Let's begin with an asparagine near the end of a helix, with a lysine and an arginine just before it and a short loop just after. It belongs to our target, large ribosomal subunit protein bL12c, and our binder is an antibody Fv. Every structure and every effect on binding I describe is computed, and none is measured.

Here is the target: MSTKTNEILDILKSITLLEAAELVSQIEETFGVDASAPVGGGFMAAPGGAGTAAAEIVEEKTTFDVIIEDVASDKRVPVLKVVRNLTSLDLKEAKEAITSLPKVIQQGVSKDDAEASKKQLEDAGAKVKIS

And here is the starting antibody: VH: DVQLQESGPSLVKPSQTLSLTCSVTGDSVEDNQWSWIRKFPGNRLEYMGYVNLDGNPFYNPSLKSRISITRDTSKNQYYLDLNSVTTEDTATYYCANRRLSYWGQGTLVTVSA VL: DIVLTQSPATLSVTPGNSVSLSCRASQSIGDFLHWYQQKSHESPRLLIKYATKLESGIPSRFRGRGRGTRFRLSINSVETEDFGMYFCQQSANRLLTFGGGTKLEIK

In silico complex, binder last:
């Protein structure tokens, strides 16, 4: 634990609930993040009894991101065309994307769409990750 | 600069096919990807689909059984066909590039008996 | 589909004042969020791309911010030509979607 962490904890002990809510809001705005706690209530625990965590529901992921990790220099042109076909990027934007890797090129797609995109990109010579 | 112009009928009867043309100037239709978008009464925008650099389309799944987007490189145009229209297809139709940075003026198509 | 929720539906403002418009995505879209203006009888006009990048030719009084699921468009010192509809639009996948819009009108 850093000294800064301890100082922040000491300050948090002295602030009101209103100040804490304002701080969370400012953090979200400053960093462009969603500091989500569940809206409208607490956690939805699996039914089954007080104090057990053994019945946690396994969530199946339904949306996926397609990330280009690497493109060999001799494969840039074929990969560029695939990126342009898969995305709404114009030519300049697509060129920038494949020179600043790793780069997310699709977000929130179905598993089938992510795997189809991965196959097209790999066939063109890119190294691709689905997450 | 790229200019896009929609053309086609302003009135279509239910159950018929709505057919629109987008004429492209300032770019070759094969060098970009091209979209159709529509705006319903009440200001709701719906992306309908695109044709890619190889001439292959992508369609909004909600329209997939009814929609066709094609292009003709010799005329420098691309097209929308929407089959089996109903009054719910009444909208202003726009052509645009896939980036959505260039838009046509839009054409109002009314579907009524 | 990725749903974009814009709020408020209508903003009334006196010219010279500043406003902020909200767009919330149903899932994380990174910075794949864009803002459009549409005035009466005109086509949509791209203002902001990738959440924060001002499109060429757009006045610097327009400013975008956000990432993930929460995005805002700010207009500093609203001018009379700014009144109209504002839409957010996402490009995180092939099926582009738009928000329901915010009407900016004179108070």
């Amino acid at each position: 634990m850093s000294t800064k962490t301890n100082e922040i904890l000491d300050i948090l002990k002295s602030i009101t609930l209103l100040e804490a809510a304002e701080l969370v809001s400012q953090i979200e705005e400053t960093f462009g993040v969603d500091a989500s706690a569940p809206v409208g209530g607490g956690f939805m625990a699996a039914p089954g009894g007080a104090g057990t965590a053994a019945a946690e529901i396994v969530e199946e992921k339904t949306t996926f991101d397609v990330i280009i990790e690497d493109v060999a220099s001799d494969k840039r042109v074929p990969v560029l065309k695939v990126v342009r076909n898969l995305t709404s990027l114009d030519l300049k934007e697509a060129k920038e994307a494949i020179t600043s890797l790793p780069k997310v090129i699709q977000q929130g797609v179905s598993k089938d769409d992510a795997e189809a995109s991965k196959k097209q990109l790999e066939d063109a010579g890119a190294k691709v990750k689905i997450s | 600069d790229v200019q896009l112009q929609e053309s086609g009928p302003s009135l279509v009867k239910p159950s018929q096919t709505l057919s629109l043309t987008c004429s492209v100037t300032g770019d070759s239709v094969e060098d970009n990807q091209w979209s159709w978008i529509r705006k319903f009464p009440g200001n709701r925008l719906e992306y309908m689909g695109y044709v890619n650099l190889d001439g292959n389309p992508f369609y909004n799944p909600s329209l997939k059984s009814r929609i066709s987007i094609t292009r003709d490189t010799s005329k420098n145009q691309y097209y929308l066909d929407l089959n089996s229209v109903t009054t719910e297809d009444t909208a202003t139709y726009y052509c645009a590039n896939r980036r959505l940075s260039y838009w046509g003026q839009g054409t109002l198509v009314t579907v009524s008996a | 589909d990725i749903v974009l929720t814009q709020s408020p539906a209508t903003l009334s403002v006196t010219p010279g004042n500043s406003v902020s418009l909200s767009c919330r995505a149903s899932q994380s879209i990174g910075d794949f969020l864009h803002w459009y203006q549409q005035k009466s009888h005109e086509s949509p006009r791209l203002l902001i791309k990738y959440a924060t990048k001002l499109e060429s030719g757009i006045p610097s009084r327009f400013r975008g911010r956000g990432r993930g699921t929460r995005f805002r468009l700010s207009i500093n010192s609203v001018e009379t030509e700014d009144f109209g509809m504002y839409f957010c639009q996402q490009s995180a996948n092939r099926l582009l979607t738009f928000g329901g819009g915010t009407k900016l009108e004179i108070k």

I mark heavy-chain residues HC and light-chain residues LC, while unmarked residues are the target's. Numbering runs sequentially along each chain and follows no antibody scheme.

At the start, HC N52, HC L53 and HC D54 gather around that asparagine, N85. HC R98 lies along the following loop, and HC R99 pairs with E93. The light chain reaches L89, Q107 on a strand, and D113 on a helix. This antibody is our first working design, the one each new design has to beat.

## Design 1: HC D54L + LC R94K

Here is the binder carrying HC D54L + LC R94K, which is predicted to bind far worse than the working design. In CDR-H2, HC D54 makes a salt bridge with K81 and a hydrogen bond to N85. Leucine can make neither and only grazes them. In CDR-L3, lysine keeps the charge of LC R94 but loses its salt bridge with D113.

A new hydrogen bond from LC Q27 to the G108 backbone apparently cannot compensate. Either substitution could be responsible, and we keep neither.

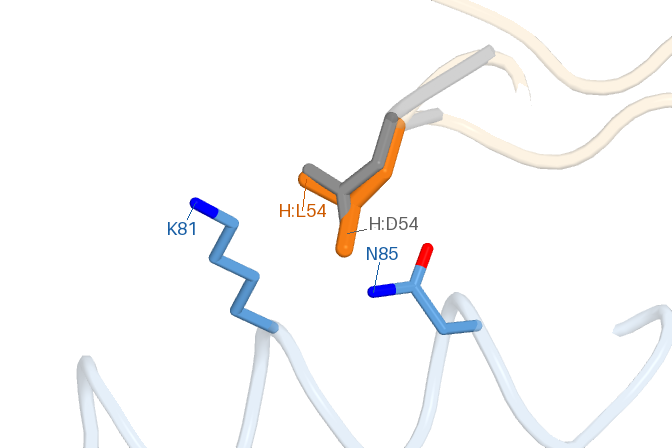
HC D54L beside K81 and N85, with the old binder laid onto the new pose, the old side chain gray, the new one orange and target residues blue. Dashes in these pictures mark polar contacts in a single prediction; the text goes by what most predictions agree on, which may be fewer bonds.

## Design 2: HC N52H + HC D54G

Under HC N52H + HC D54G, predicted binding is far worse. Both original residues meet N85, one by packing and one by hydrogen bonding. Histidine needs more room than asparagine, and glycine removes the carboxylate that also pairs with K81. The antibody can no longer be placed reliably on the target, so a weakened hold on this helix is only my inference.

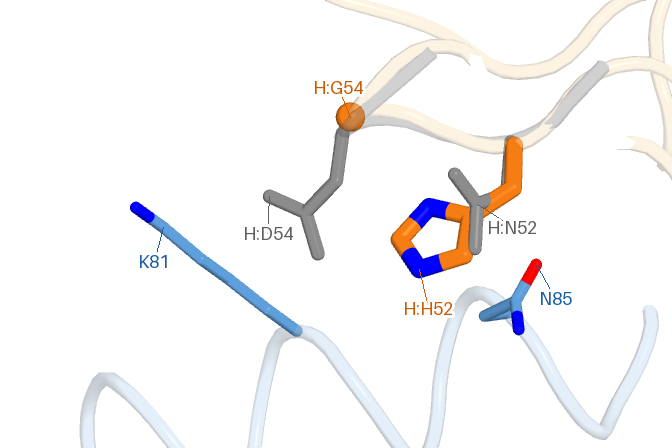
HC N52H + HC D54G, with target residues K81 and N85.

## Design 3: LC S28K + LC S91V

I'd call LC S28K + LC S91V about neutral for predicted binding. LC S28, in CDR-L1, only brushes Q107, as LC S91, in CDR-L3, does S88, and their replacements are just as marginal. Elsewhere, HC R99 gains packing and a salt bridge with D90, and LC F32 settles against I105. Those extra contacts bring no clear advantage, so the working design stays.

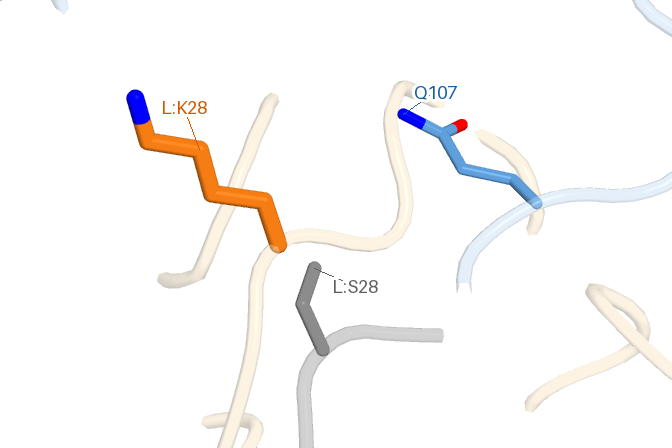
LC S28K, with target residue Q107.

## Design 4: HC L53S + LC R94Y

Next comes the binder carrying HC L53S + LC R94Y, which falls far below the working design in modelled binding. HC L53 rests against R84 and N85 while its backbone hydrogen-bonds to N85. Serine offers much less packing surface, and tyrosine lacks the charge that pairs LC R94 with D113. Both are plausible costs, but no trustworthy complex emerges and I cannot separate them.

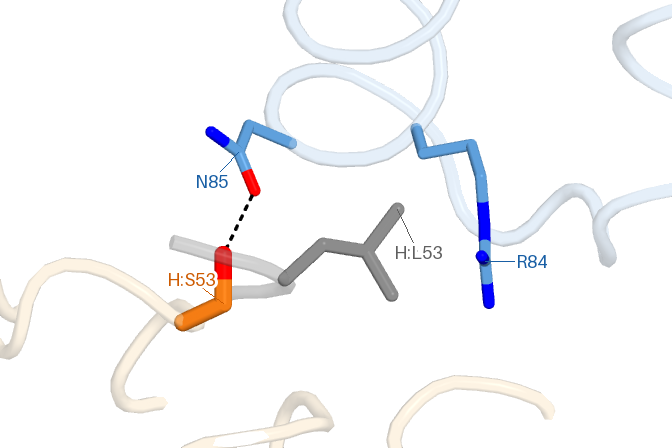
HC L53S, with target residues R84 and N85.

## Design 5: HC R98S + HC R99L

With HC R98S + HC R99L, binding is expected to be much worse. These CDR-H3 arginines do different jobs. HC R98 hydrogen-bonds to the backbone of N85, L86 and T87 and lies against T87 and S88, while HC R99 forms the salt bridge with E93.

Arginine suits the end of a helix, where backbone carbonyls often lack partners. Serine probably lacks the reach, and leucine cannot pair with an acid, although the new arrangement is too uncertain to inspect.

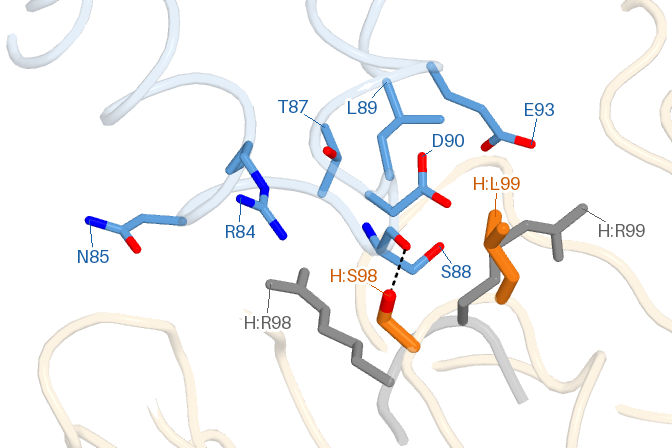
HC R98S + HC R99L, with target residues including T87, S88, D90 and E93.

## Design 6: LC G30M + LC F32L

I'd describe LC G30M + LC F32L as roughly a draw in computed binding. Where glycine hardly reaches Q107, methionine packs against V104 and Q107, and its backbone hydrogen-bonds to Q107. But leucine gives up most of the contact that the LC F32 ring has with Q107, and HC R99 loses its packing on E93. Gains and losses may cancel, and we carry neither substitution forward.

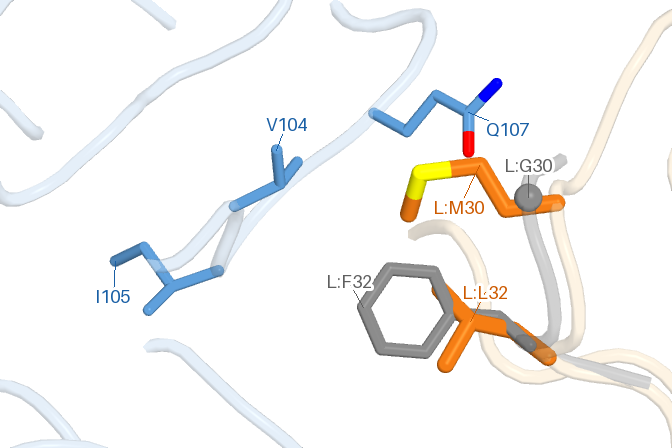
LC G30M + LC F32L, with target residues V104, I105 and Q107.

## Design 7: HC L53Y

Now take the binder carrying HC L53Y, which greatly underperforms the working design in predicted binding. This substitution comes alone, so we can assign the effect to it. Leucine fits against R84 and N85, whereas tyrosine leaves no dependable binding arrangement. My reading is that a long, rigid ring fits poorly against this part of the helix.

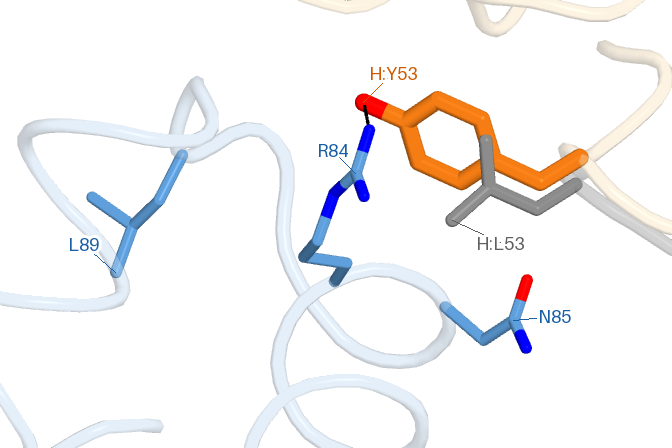
HC L53Y, with target residues R84, N85 and L89.

## Design 8: LC N93T

Under LC N93T, predicted binding is essentially unaffected. This CDR-L3 asparagine skims Q107, G108 and V109. Threonine, with its methyl group, packs against V109, and LC Q27 gains a hydrogen bond to the G108 backbone. The position tolerates the change without rewarding it, so we stay with the starting antibody.

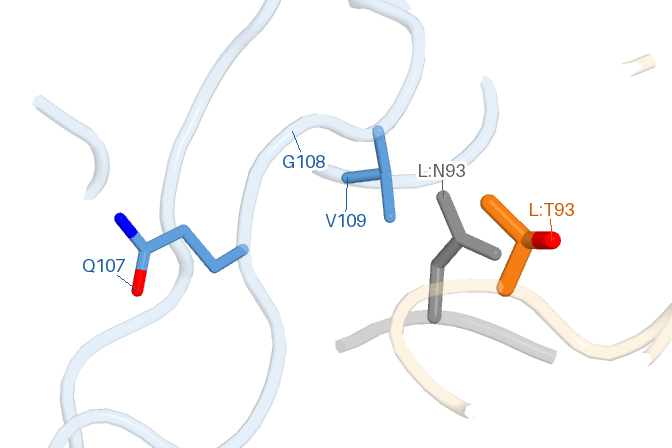
LC N93T, with target residues Q107, G108 and V109.

## Design 9: HC R98Y + LC A92G

I'd call HC R98Y + LC A92G a loser by a wide margin in modelled binding. Tyrosine cannot reproduce arginine's spread of hydrogen bonds to the target backbone. LC A92 bonds to Q107 backbone to backbone, which glycine could still do, though its flexibility might loosen the loop. I suspect the arginine more, but the changes come together and the antibody's placement is unresolved.

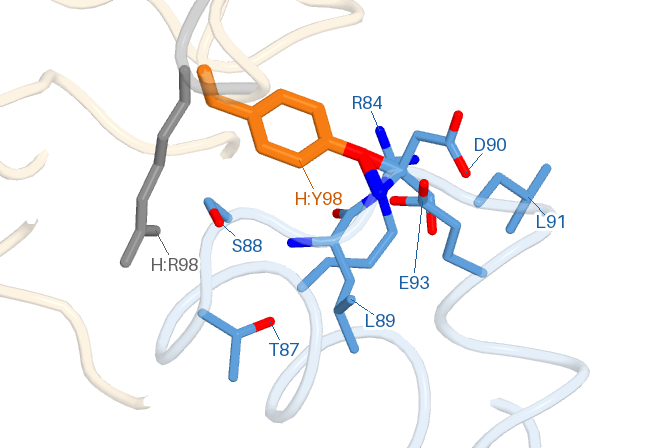
HC R98Y, with target residues including R84, T87, S88 and L89.

## Design 10: LC Y50I

Here is the binder carrying LC Y50I, which outperforms the working design in predicted binding. The CDR-L2 tyrosine leans on L89, while isoleucine makes no lasting target contact. Meanwhile, HC R99 gains packing and a salt bridge with D90.

Removing the ring may let CDR-H3 settle better against the target's loop. But design 3 gains the same D90 contacts without improving, so they do not fully explain the result. LC Y50I joins the working design.

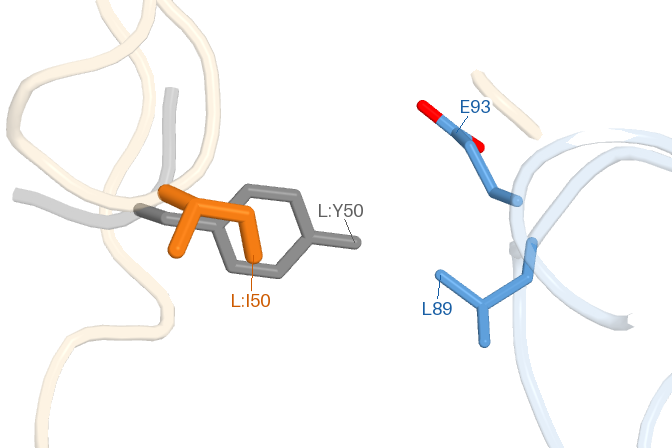
LC Y50I, with target residues L89 and E93.

## Design 11: LC F32N + LC S91Y

Under LC F32N + LC S91Y, computed binding is far worse. In the working design, LC F32 covers V104 and Q107, but the smaller, polar asparagine keeps only a glancing contact with Q107. Tyrosine adds bulk in place of LC S91 and finds no stable target partner, losing even the light touch on S88. Lost strand packing is a reasonable explanation, though the tyrosine may contribute too.

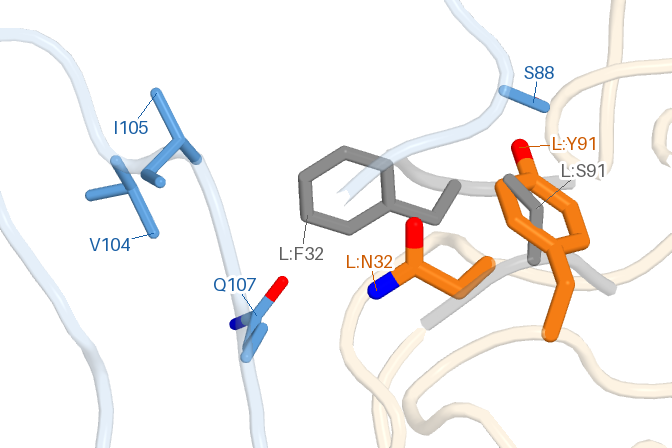
LC F32N + LC S91Y, with target residues S88, V104, I105 and Q107.

## Design 12: HC Q33P + LC S28G

I'd call HC Q33P + LC S28G a winner for predicted binding. In CDR-H1, proline gives up glutamine's hydrogen bonds to the backbone of R84 and T87 and merely brushes R84. The light-chain glycine stays peripheral, near Q107 and G108.

The antibody, however, shifts on the target. HC N32 now hydrogen-bonds to R84, HC Y50 bonds to the N85 backbone, and LC A92 packs against Q107. In exchange, HC L53 stops packing on N85, and HC R98 loses its bond to the N85 backbone and its packing on T87.

Proline restricts a backbone and glycine frees one, so altered loop shapes may produce a better fit. I cannot credit either alone, and both enter the working design.

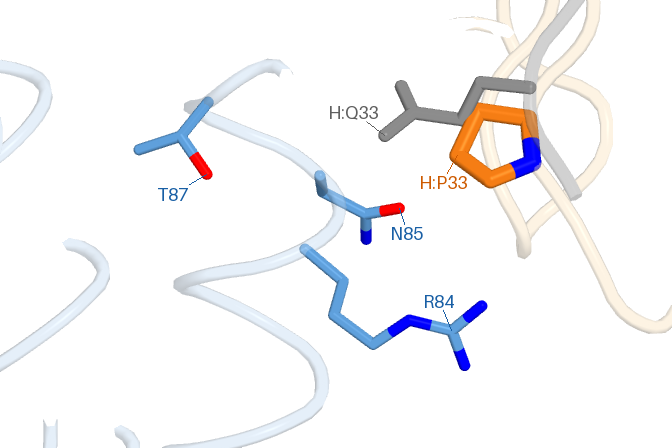
HC Q33P, with target residues R84, N85 and T87.

## Design 13: HC N52L + HC R98Q

Consider the binder carrying HC N52L + HC R98Q, which trails far behind the working design in expected binding. After the shift, HC N52 still sits against N85, and HC R98 still bonds to the T87 backbone and rests on S88. Leucine removes a polar group, while glutamine is shorter than arginine and uncharged. Either could matter, and there is no reliable complex to consult.

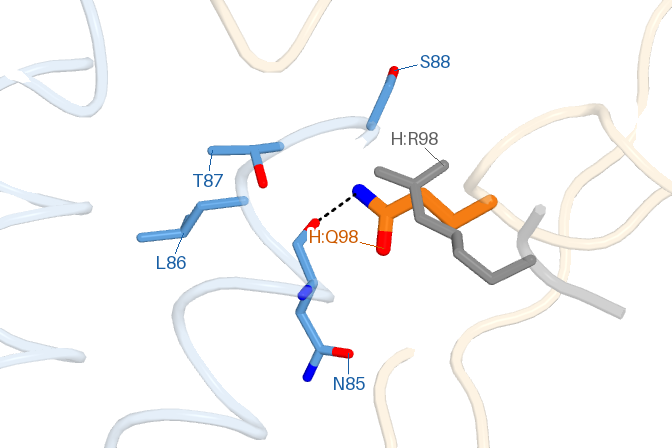
HC R98Q, with target residues N85, L86, T87 and S88.

## Design 14: HC L53F + LC F32L

With HC L53F + LC F32L, modelled binding is much worse. The working design has HC L53 against K81 and R84, and LC F32 across V104, I105 and Q107. Where their replacements sit is uncertain. Since tyrosine alone is costly in place of HC L53, and LC F32L is tolerated in design 6, I suspect the new ring. That tolerance, though, comes alongside LC G30M and before the shift.

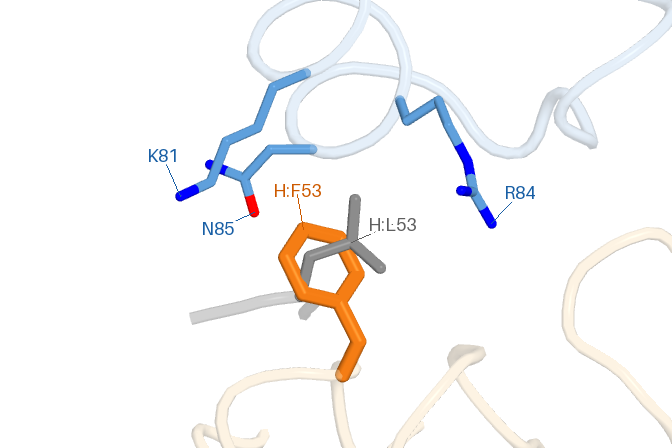
HC L53F, with target residues K81, R84 and N85.

## Design 15: HC R98G + LC I29V

I'd count HC R98G + LC I29V as a large loss for predicted binding. Glycine removes the whole side chain that meets T87 and S88, while valine trims a residue that scarcely reaches Q107. No convincing placement survives. The missing arginine seems the likelier cause, though this pair cannot prove it, and we keep neither substitution.

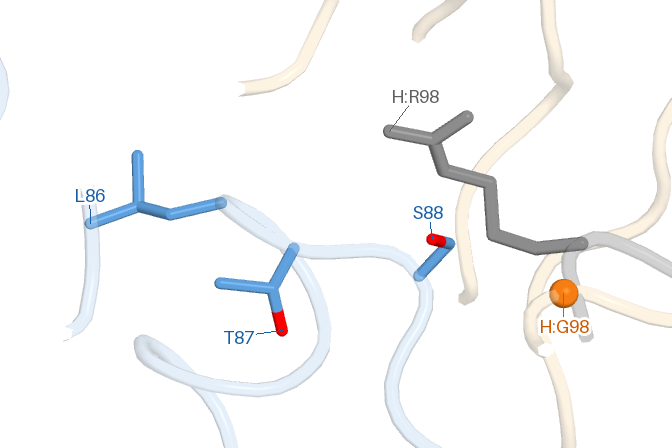
HC R98G, with target residues L86, T87 and S88.

## What this target wants

The best design overall is design 12, which carries HC Q33P + LC S28G + LC Y50I and is predicted to bind far better than the start, with a confidently modelled interface.

Its sequence is: VH: DVQLQESGPSLVKPSQTLSLTCSVTGDSVEDNPWSWIRKFPGNRLEYMGYVNLDGNPFYNPSLKSRISITRDTSKNQYYLDLNSVTTEDTATYYCANRRLSYWGQGTLVTVSA VL: DIVLTQSPATLSVTPGNSVSLSCRASQGIGDFLHWYQQKSHESPRLLIKIATKLESGIPSRFRGRGRGTRFRLSINSVETEDFGMYFCQQSANRLLTFGGGTKLEIK

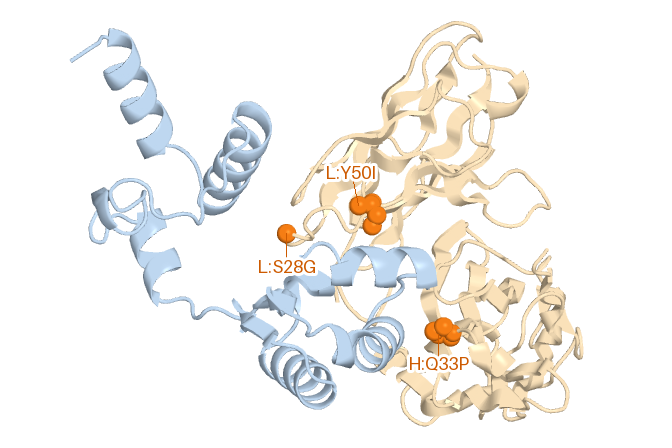
The whole final complex, with the target pale blue, the binder pale orange and the side chains that differ from the start as orange spheres.

At the helix bearing K81, R84 and N85, the predictions favor a compact polar residue at HC 52, leucine at HC 53 and an acid at HC 54. Along the following stretch, they favor arginine at HC 98 for the T87 backbone and S88, and at HC 99 for L89, D90 and E93. On the strand, they favor hydrophobic packing from LC F32 and backbone hydrogen bonding to Q107. Of these preferences, only the one at HC 53 is tested by a lone substitution.

The predicted gains come from beside those anchors: isoleucine in place of tyrosine at LC 50, and proline at HC 33 together with glycine at LC 28. The predictions argue against putting an aromatic ring at HC 53, removing the acid at HC 54, or replacing the arginine at HC 98.